# Designing a minibinder against RimM

The target was the bacterial ribosome maturation factor RimM.

Target sequence: MGNADPDSYVLLGRVSGLYGVGGWVKVFSHTQPRENILNYSSWYLREGDRWVRHSLLKGRRHGKAVVAFLEGCDDRDEARALIGADIAITREQLPRPEPGEYYWSDLIGLEVKTVGGKPLGRVDHLMETGANDVLVVAGERERLIPFVDEVVTGVDLEGGCLTVDWDPEF

Starting binder: MSQEERIEKIRRAVEEFGNEFMEYIRKAAKKGEDLRKIQKRFFKEFQKEEEKKLRDKEELLQFLHYMARAEYESEKLIEELEELMR

The two are predicted to dock like this:
Amino acid sequence: MGNADPDSYVLLGRVSGLYGVGGWVKVFSHTQPRENILNYSSWYLREGDRWVRHSLLKGRRHGKAVVAFLEGCDDRDEARALIGADIAITREQLPRPEPGEYYWSDLIGLEVKTVGGKPLGRVDHLMETGANDVLVVAGERERLIPFVDEVVTGVDLEGGCLTVDWDPEF
Amino acid sequence: MSQEERIEKIRRAVEEFGNEFMEYIRKAAKKGEDLRKIQKRFFKEFQKEEEKKLRDKEELLQFLHYMARAEYESEKLIEELEELMR
């Protein structure tokens, strides 16, 4: 039953073809490495205008592709019906980043304060403009603040705040 | 050389780089080149070389502040040039 909000899905790949006669499918994976898509025990496949959950029962890398055996996909006809379906997971299924690493989507909207407590605004988005990833902070004016350890001294996702060692006059 | 003099030297180096970069991308825009790719390459290479010259965290923070200013100015110029190239 695919009842999750469409904005909560993260695309990871697509069913690209059949593998064998027993209901296995080939998958074009967007993960790095490609077999990391197999770390998720539930996949949501785009079937019509709905996301339908399928449990991943087995899978392995096969050349540059991945092959998978999904719950409810027991023969070639059922597998054929899935060809072309986008494969997604929910955001709740995403692994936590390594300590000190963050998904960009988690940083958007955080309030940015200097170490001295002065608010600079909120993270509008991130971009690559040069040597570093940068926070584009929307406040009284737009600021580009490098997202590096020397500058970003704290990230509090639960409190909604990001702390920077940054001169507010810049 | 005093710390204040070293920081001023850092400021001038970044300012000079930024000005030269902006002149370069105006010419690159007339040739239809990928300005974002050029920006990323030039700023990455410049920071890599200049970081080698920095003595401590204070100099690094000052360098990063002046680089952020140069990146902001170049970003605004690139946006303007891309609009004109449309």

All structures and outcomes here were computed by a prediction model, not measured, and real binding may differ.

1. The first mutant combined Lys44Phe in the binder's second helix with His65Ile in its third. Lys44 had only grazed the target's Gly130 and Ala131, while His65 lay against Trp166, Asp167 and Phe170 and hydrogen-bonded to the Asp167 backbone. The predicted effect was strongly negative, and the starting design remained the running best. No reliable binding pose emerged. Isoleucine lacks histidine's flat ring and hydrogen bonding, which may have mattered, but either swap could have been responsible.

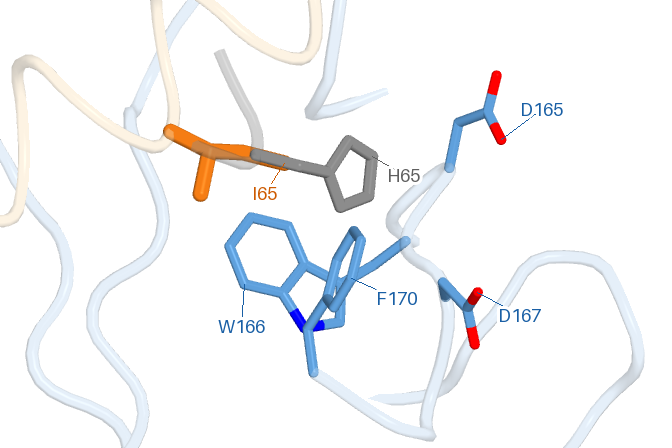
His65Ile near the target's Asp165, Trp166, Asp167 and Phe170, with the old side chain in gray, the new one in orange and target residues in blue. The close-ups each come from a single predicted structure, whose polar contacts are dashed; only those that persist from model to model count as bonds in the text.

2. Lys44Glu reversed the charge of the binder lysine at the edge of the target's Gly130–Ala131 loop. This mutant came out ahead in the prediction and became the running best. Glu44 packed against Ala131, and the binder's Gln39 and Ala68 picked up contacts with Gly130 and Leu144, although its Lys40 lost a salt bridge to Glu128. Replacing the long lysine may have let the helix settle differently against the loop.

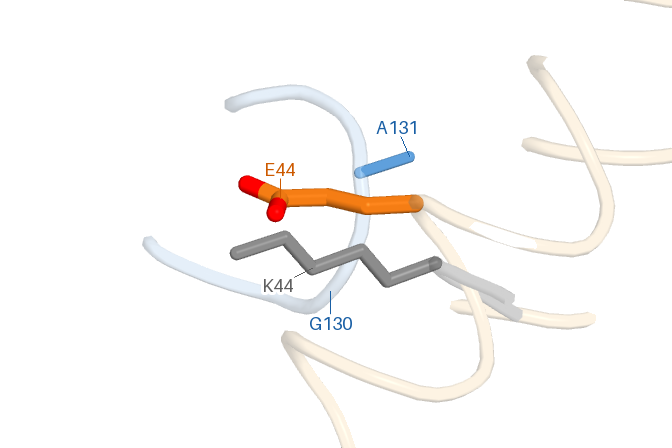
Lys44Glu beside the target's Gly130 and Ala131.

3. Leu64Ile and Ala68Phe altered neighboring turns of the third helix. Leu64 had been in light contact with the target's Asn132, Pro146, Val148, Val151 and Trp166, and Ala68 had rested on Leu144. The mutant ranked far lower and was dropped. The model could not place it on the target with confidence. A large ring may not have fitted where alanine sat, or isoleucine's branch near the backbone may have suited position 64 poorly.

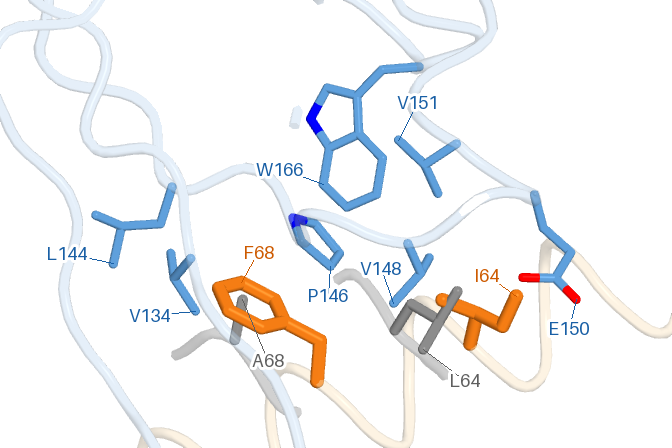
Leu64Ile and Ala68Phe with the target's Val134, Leu144, Pro146, Val148, Glu150, Val151 and Trp166.

4. Farther along that helix, Glu75Met replaced an acidic side chain that lay against the target's Thr129. The swap was predicted to stabilize the complex and was carried forward. Met75 touched both Thr129 and Met127, while the binder's Gln39 gained a hydrogen bond to the Gly130 backbone. A flexible, nonpolar side chain probably suited the surface around Met127 better than a charge did.

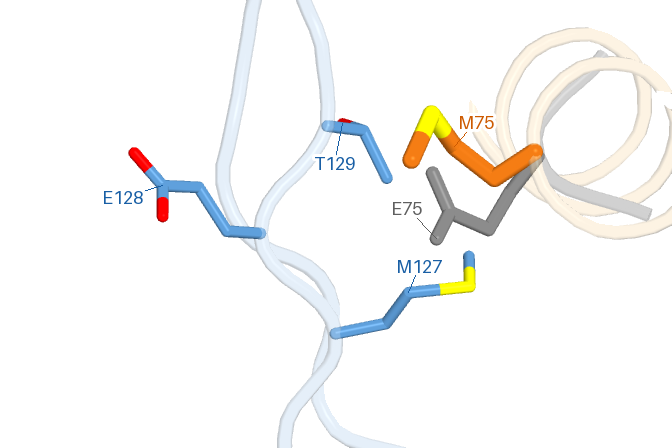
Glu75Met next to the target's Met127, Glu128 and Thr129.

5. Phe43Leu and Leu64Phe traded side chains between the two helices. The binder's Phe43 had packed on Gly130, and its Leu64 had sat loosely among the target residues around Pro146. This mutant was expected to be a much weaker binder, so neither swap was kept. Leu43 nevertheless reached Gly130 and Ala131, and Phe64 pressed against Pro146, Val148 and Trp166. The ring at 64 might have crowded the site, but the contacts alone did not account for the loss or assign it to one swap.

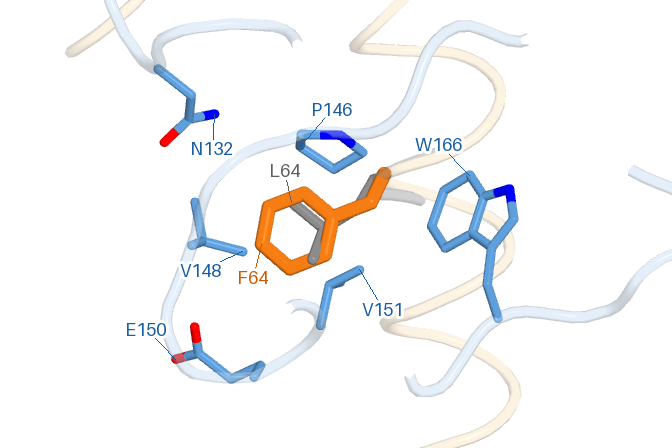
Leu64Phe among the target's Asn132, Pro146, Val148, Glu150, Val151 and Trp166.

6. Gln47Met changed a second-helix residue that packed on the target's Ala131 and hydrogen-bonded to Asn132. It came out behind in the prediction and was set aside. Met47 only skimmed those two residues, and the binder's Lys57 also lost its hydrogen bond to the Glu150 backbone. Methionine is about as long as glutamine but has no amide, so the missing bond to Asn132 was a likely cause.

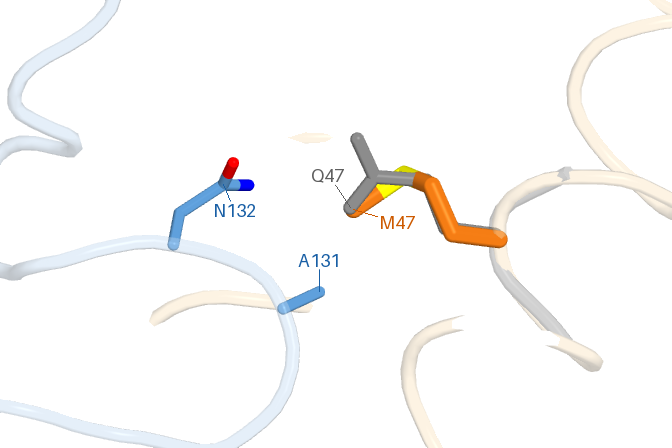
Gln47Met beside the target's Ala131 and Asn132.

7. Leu64Arg put a positive charge in place of the leucine facing the target's largely nonpolar patch of Pro146, Val148, Val151 and Trp166. The mutant ranked lower, and leucine stayed. Arg64 packed on Pro146 and Trp166 and formed a salt bridge with Glu150, but the binder's Phe43, Gln47 and Lys57 each lost a contact. The salt bridge apparently could not offset the cost of fitting a long, charged side chain into that patch.

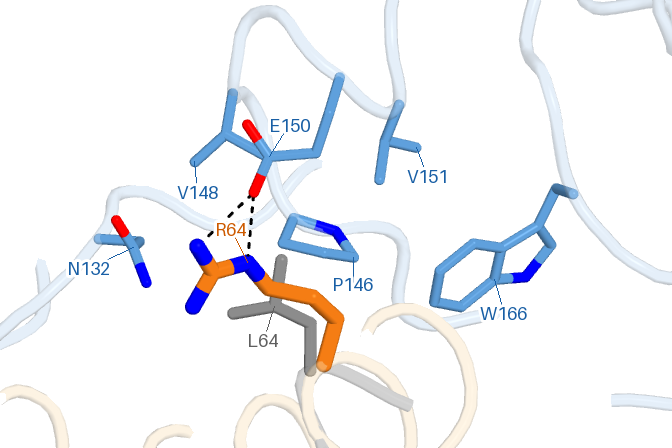
Leu64Arg with the target's Asn132, Pro146, Val148, Glu150, Val151 and Trp166.

8. Glu44Thr shortened and neutralized a binder residue that, in the running best, only brushed Gly130 and Ala131. The prediction was essentially unchanged, and Glu44 was retained. Thr44 made a hydrogen bond to the target's Gly130 backbone without any clear benefit. Since a neutral residue did as well, the earlier gain here probably owed more to removing lysine than to adding a negative charge.

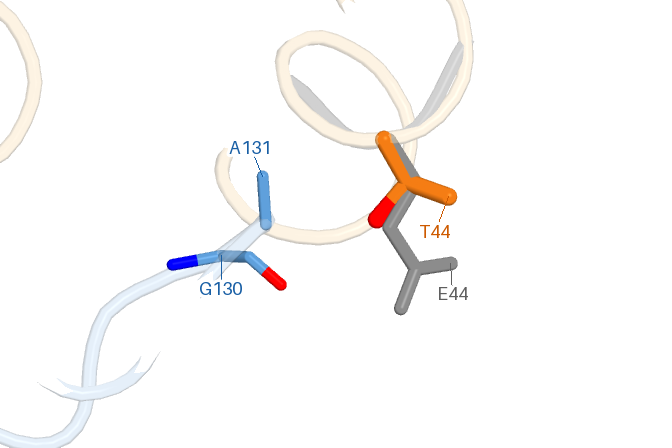
Glu44Thr at the target's Gly130 and Ala131.

9. Glu71Gly and Tyr72Val shrank two adjacent residues of the third helix. Glu71 had packed on the target's Thr129 and Ala131 and hydrogen-bonded to Thr129 and the backbone of Gly130, Ala131 and Asn132, while Tyr72 had lain on Met127 and Leu144. The predicted effect was positive, making this the new running best. Gly71 hardly reached Thr129, Val72 kept both of tyrosine's partners, and the binder's Gln39 gained a hydrogen bond to the Thr129 backbone. Less bulk may have allowed a more comfortable fit, or burying glutamate may have cost more than its hydrogen bonds returned. Neither swap was tested alone.

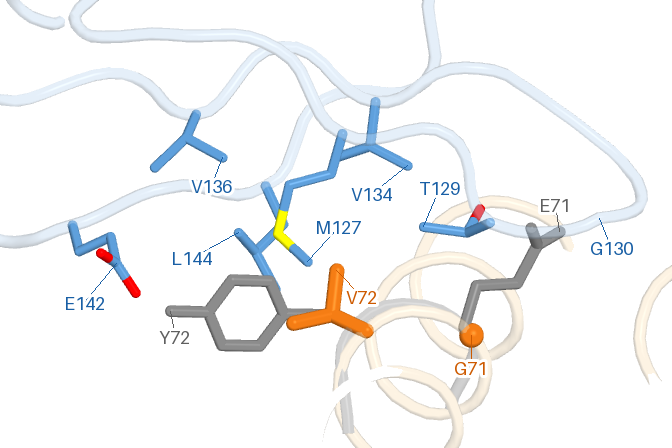
Glu71Gly and Tyr72Val with the target's Met127, Thr129, Gly130, Val134, Val136, Glu142 and Leu144.

10. Lys57Arg was a conservative swap in the third helix, where lysine formed a salt bridge with the target's Asp165 and a hydrogen bond to the Glu150 backbone. The two designs ranked about level, so the running best stood. Arg57 reproduced both interactions, suggesting that either long, positive side chain could serve here.

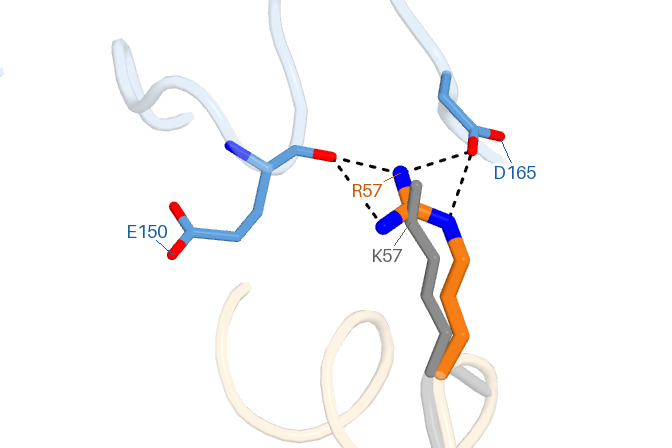
Lys57Arg near the target's Glu150 and Asp165, with the old binder overlaid on the new pose.

11. Lys57His replaced the same lysine, with its links to Glu150 and Asp165, by a shorter and mostly neutral residue. It made little difference to the prediction and was not adopted. His57 hydrogen-bonded to the target's Asp165 but no longer bonded to Glu150. A polar partner for Asp165 seemed to be enough, even without a full salt bridge.

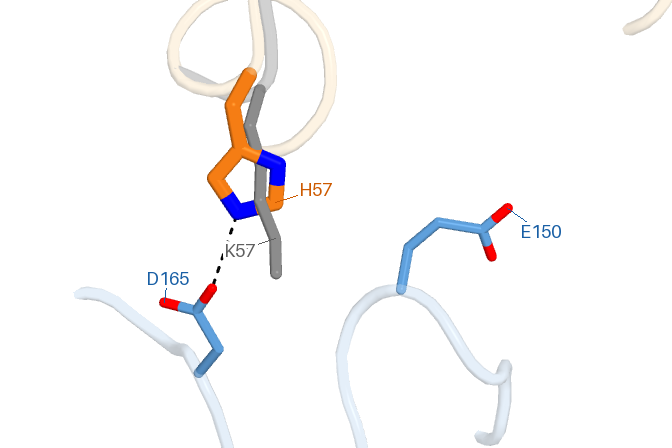
Lys57His near the target's Glu150 and Asp165.

12. Arg69Trp introduced a large aromatic ring at a third-helix position that had made only slight contact with the target's Leu144. The predicted effect was neutral, and arginine remained. Trp69 did pack against Leu144, but this position probably lay too near the rim of the interface for the added contact to matter much.

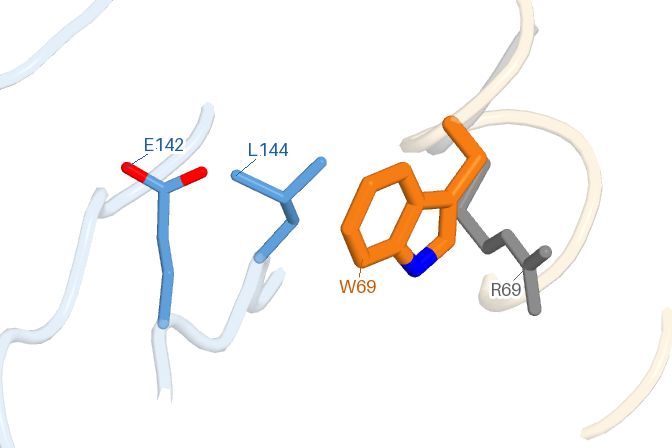
Arg69Trp beside the target's Glu142 and Leu144.

13. Leu64Thr placed a smaller, polar residue where the binder's leucine lightly touched Asn132, Pro146, Val148, Val151 and Trp166. It was predicted to destabilize the complex severely and was discarded. Thr64 packed only on Pro146, and new contacts from the binder's Ala68 and Val72 did not compensate. Together with the arginine mutant, this suggested that leucine's size and nonpolar character mattered far more than its light contacts implied.

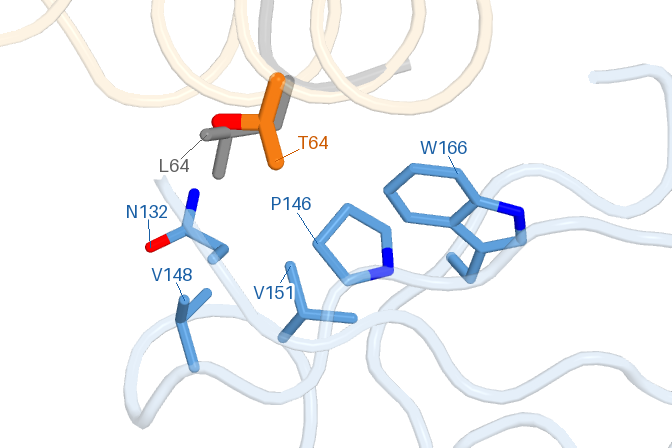
Leu64Thr among the target's Asn132, Pro146, Val148, Val151 and Trp166.

14. Phe43Val and Glu44Asp trimmed two residues of the second helix. By this point Phe43 only grazed the target's Thr129 and Ala131, and Glu44 did the same at Gly130 and Ala131. The mutant came out roughly even in the prediction, leaving the running best in place. Val43 packed on Gly130 and Ala131, while Asp44 stayed marginal. Elsewhere, the binder's Ala68 gained contacts as Gln39 lost a hydrogen bond, so gains and losses may have canceled. An aromatic ring at 43 did not appear essential.

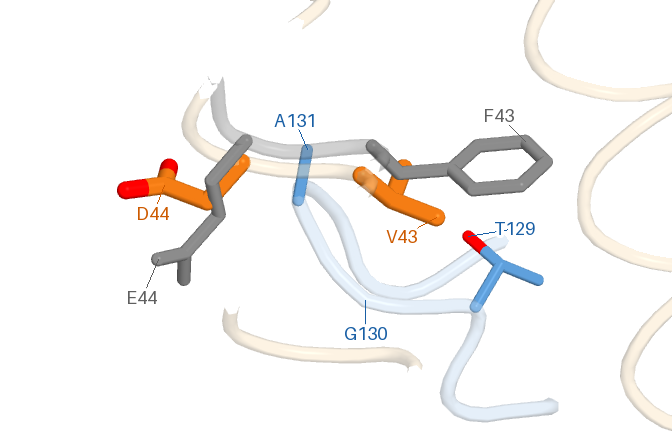
Phe43Val and Glu44Asp along the target's Thr129, Gly130 and Ala131.

15. Val72Leu added one carbon to the binder residue resting on the target's Met127 and Leu144. The result was expected to be a weaker binder, and valine was kept. Leu72 touched the same two residues, but the binder's Gln39 lost both hydrogen bonds to the loop backbone and Met75 lost its contact with Thr129. The longer side chain may have nudged the helices out of position.

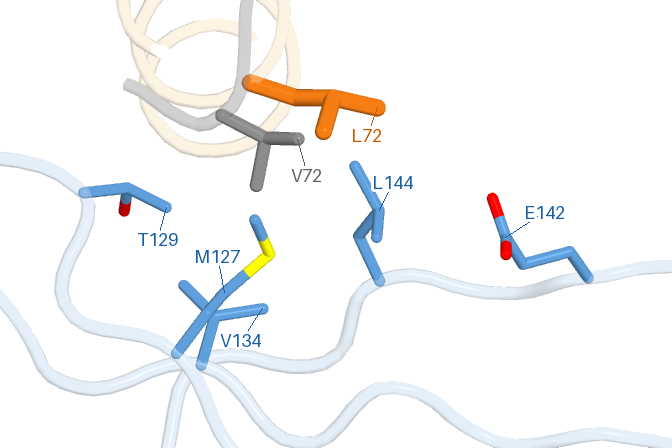
Val72Leu with the target's Met127, Thr129, Val134, Glu142 and Leu144.

16. His65Met replaced the binder histidine that lay against the target's Trp166 and Phe170. Its rank barely moved, and His65 stayed. Met65 packed on the same two aromatic rings, which suggested that covering them mattered more than having a ring or a hydrogen bond at this position.

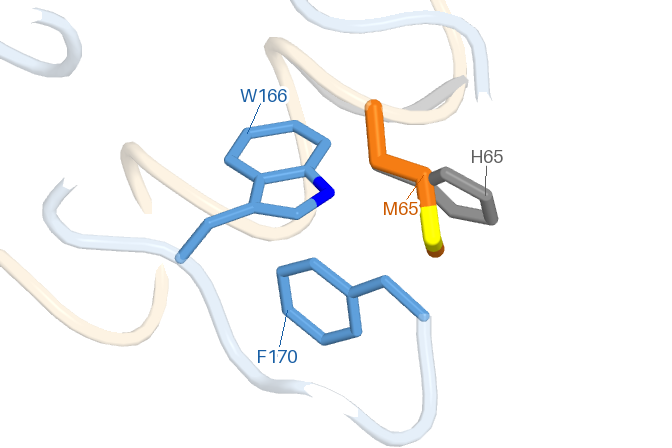
His65Met against the target's Trp166 and Phe170, with the old binder overlaid on the new pose.

The best design overall was the ninth mutant, carrying Lys44Glu, Glu71Gly, Tyr72Val and Glu75Met. It ranked far higher than the starting design, and its interface was predicted with confidence.

Final binder: MSQEERIEKIRRAVEEFGNEFMEYIRKAAKKGEDLRKIQKRFFEEFQKEEEKKLRDKEELLQFLHYMARAGVESMKLIEELEELMR

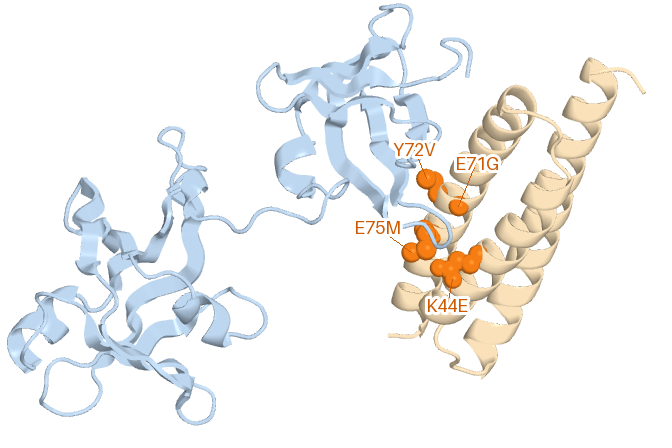
The whole final complex, with the target in pale blue, the binder in pale orange and side chains that differ from the start as orange spheres.

Against this target, the predictions favored nonpolar side chains of modest size along the binder's third helix. Leucine at 64 suited the patch around the target's Pro146, and every mutant that replaced it ranked lower. Valine at 72 covered Met127 and Leu144, alongside glycine at 71 and methionine at 75 near Thr129. Histidine or methionine at 65 covered Trp166 and Phe170, helped in the final design by the binder's Leu61 and Gln62.

Around that core, the predictions favored polar partners: glutamine at 47 for the target's Asn132, and lysine, arginine or histidine at 57 for Asp165. The binder's Gln39 also bonded to the backbone of Thr129 and Gly130, though it was never varied. Position 44 did well with glutamate or threonine, and positions 43 and 69 showed some tolerance. The choices to avoid were arginine or threonine at 64, methionine at 47, leucine at 72, lysine at 44 and glutamate at 75. Phenylalanine at 44, 64 or 68 and isoleucine at 64 or 65 were also suspect, though each appeared only in a double mutant.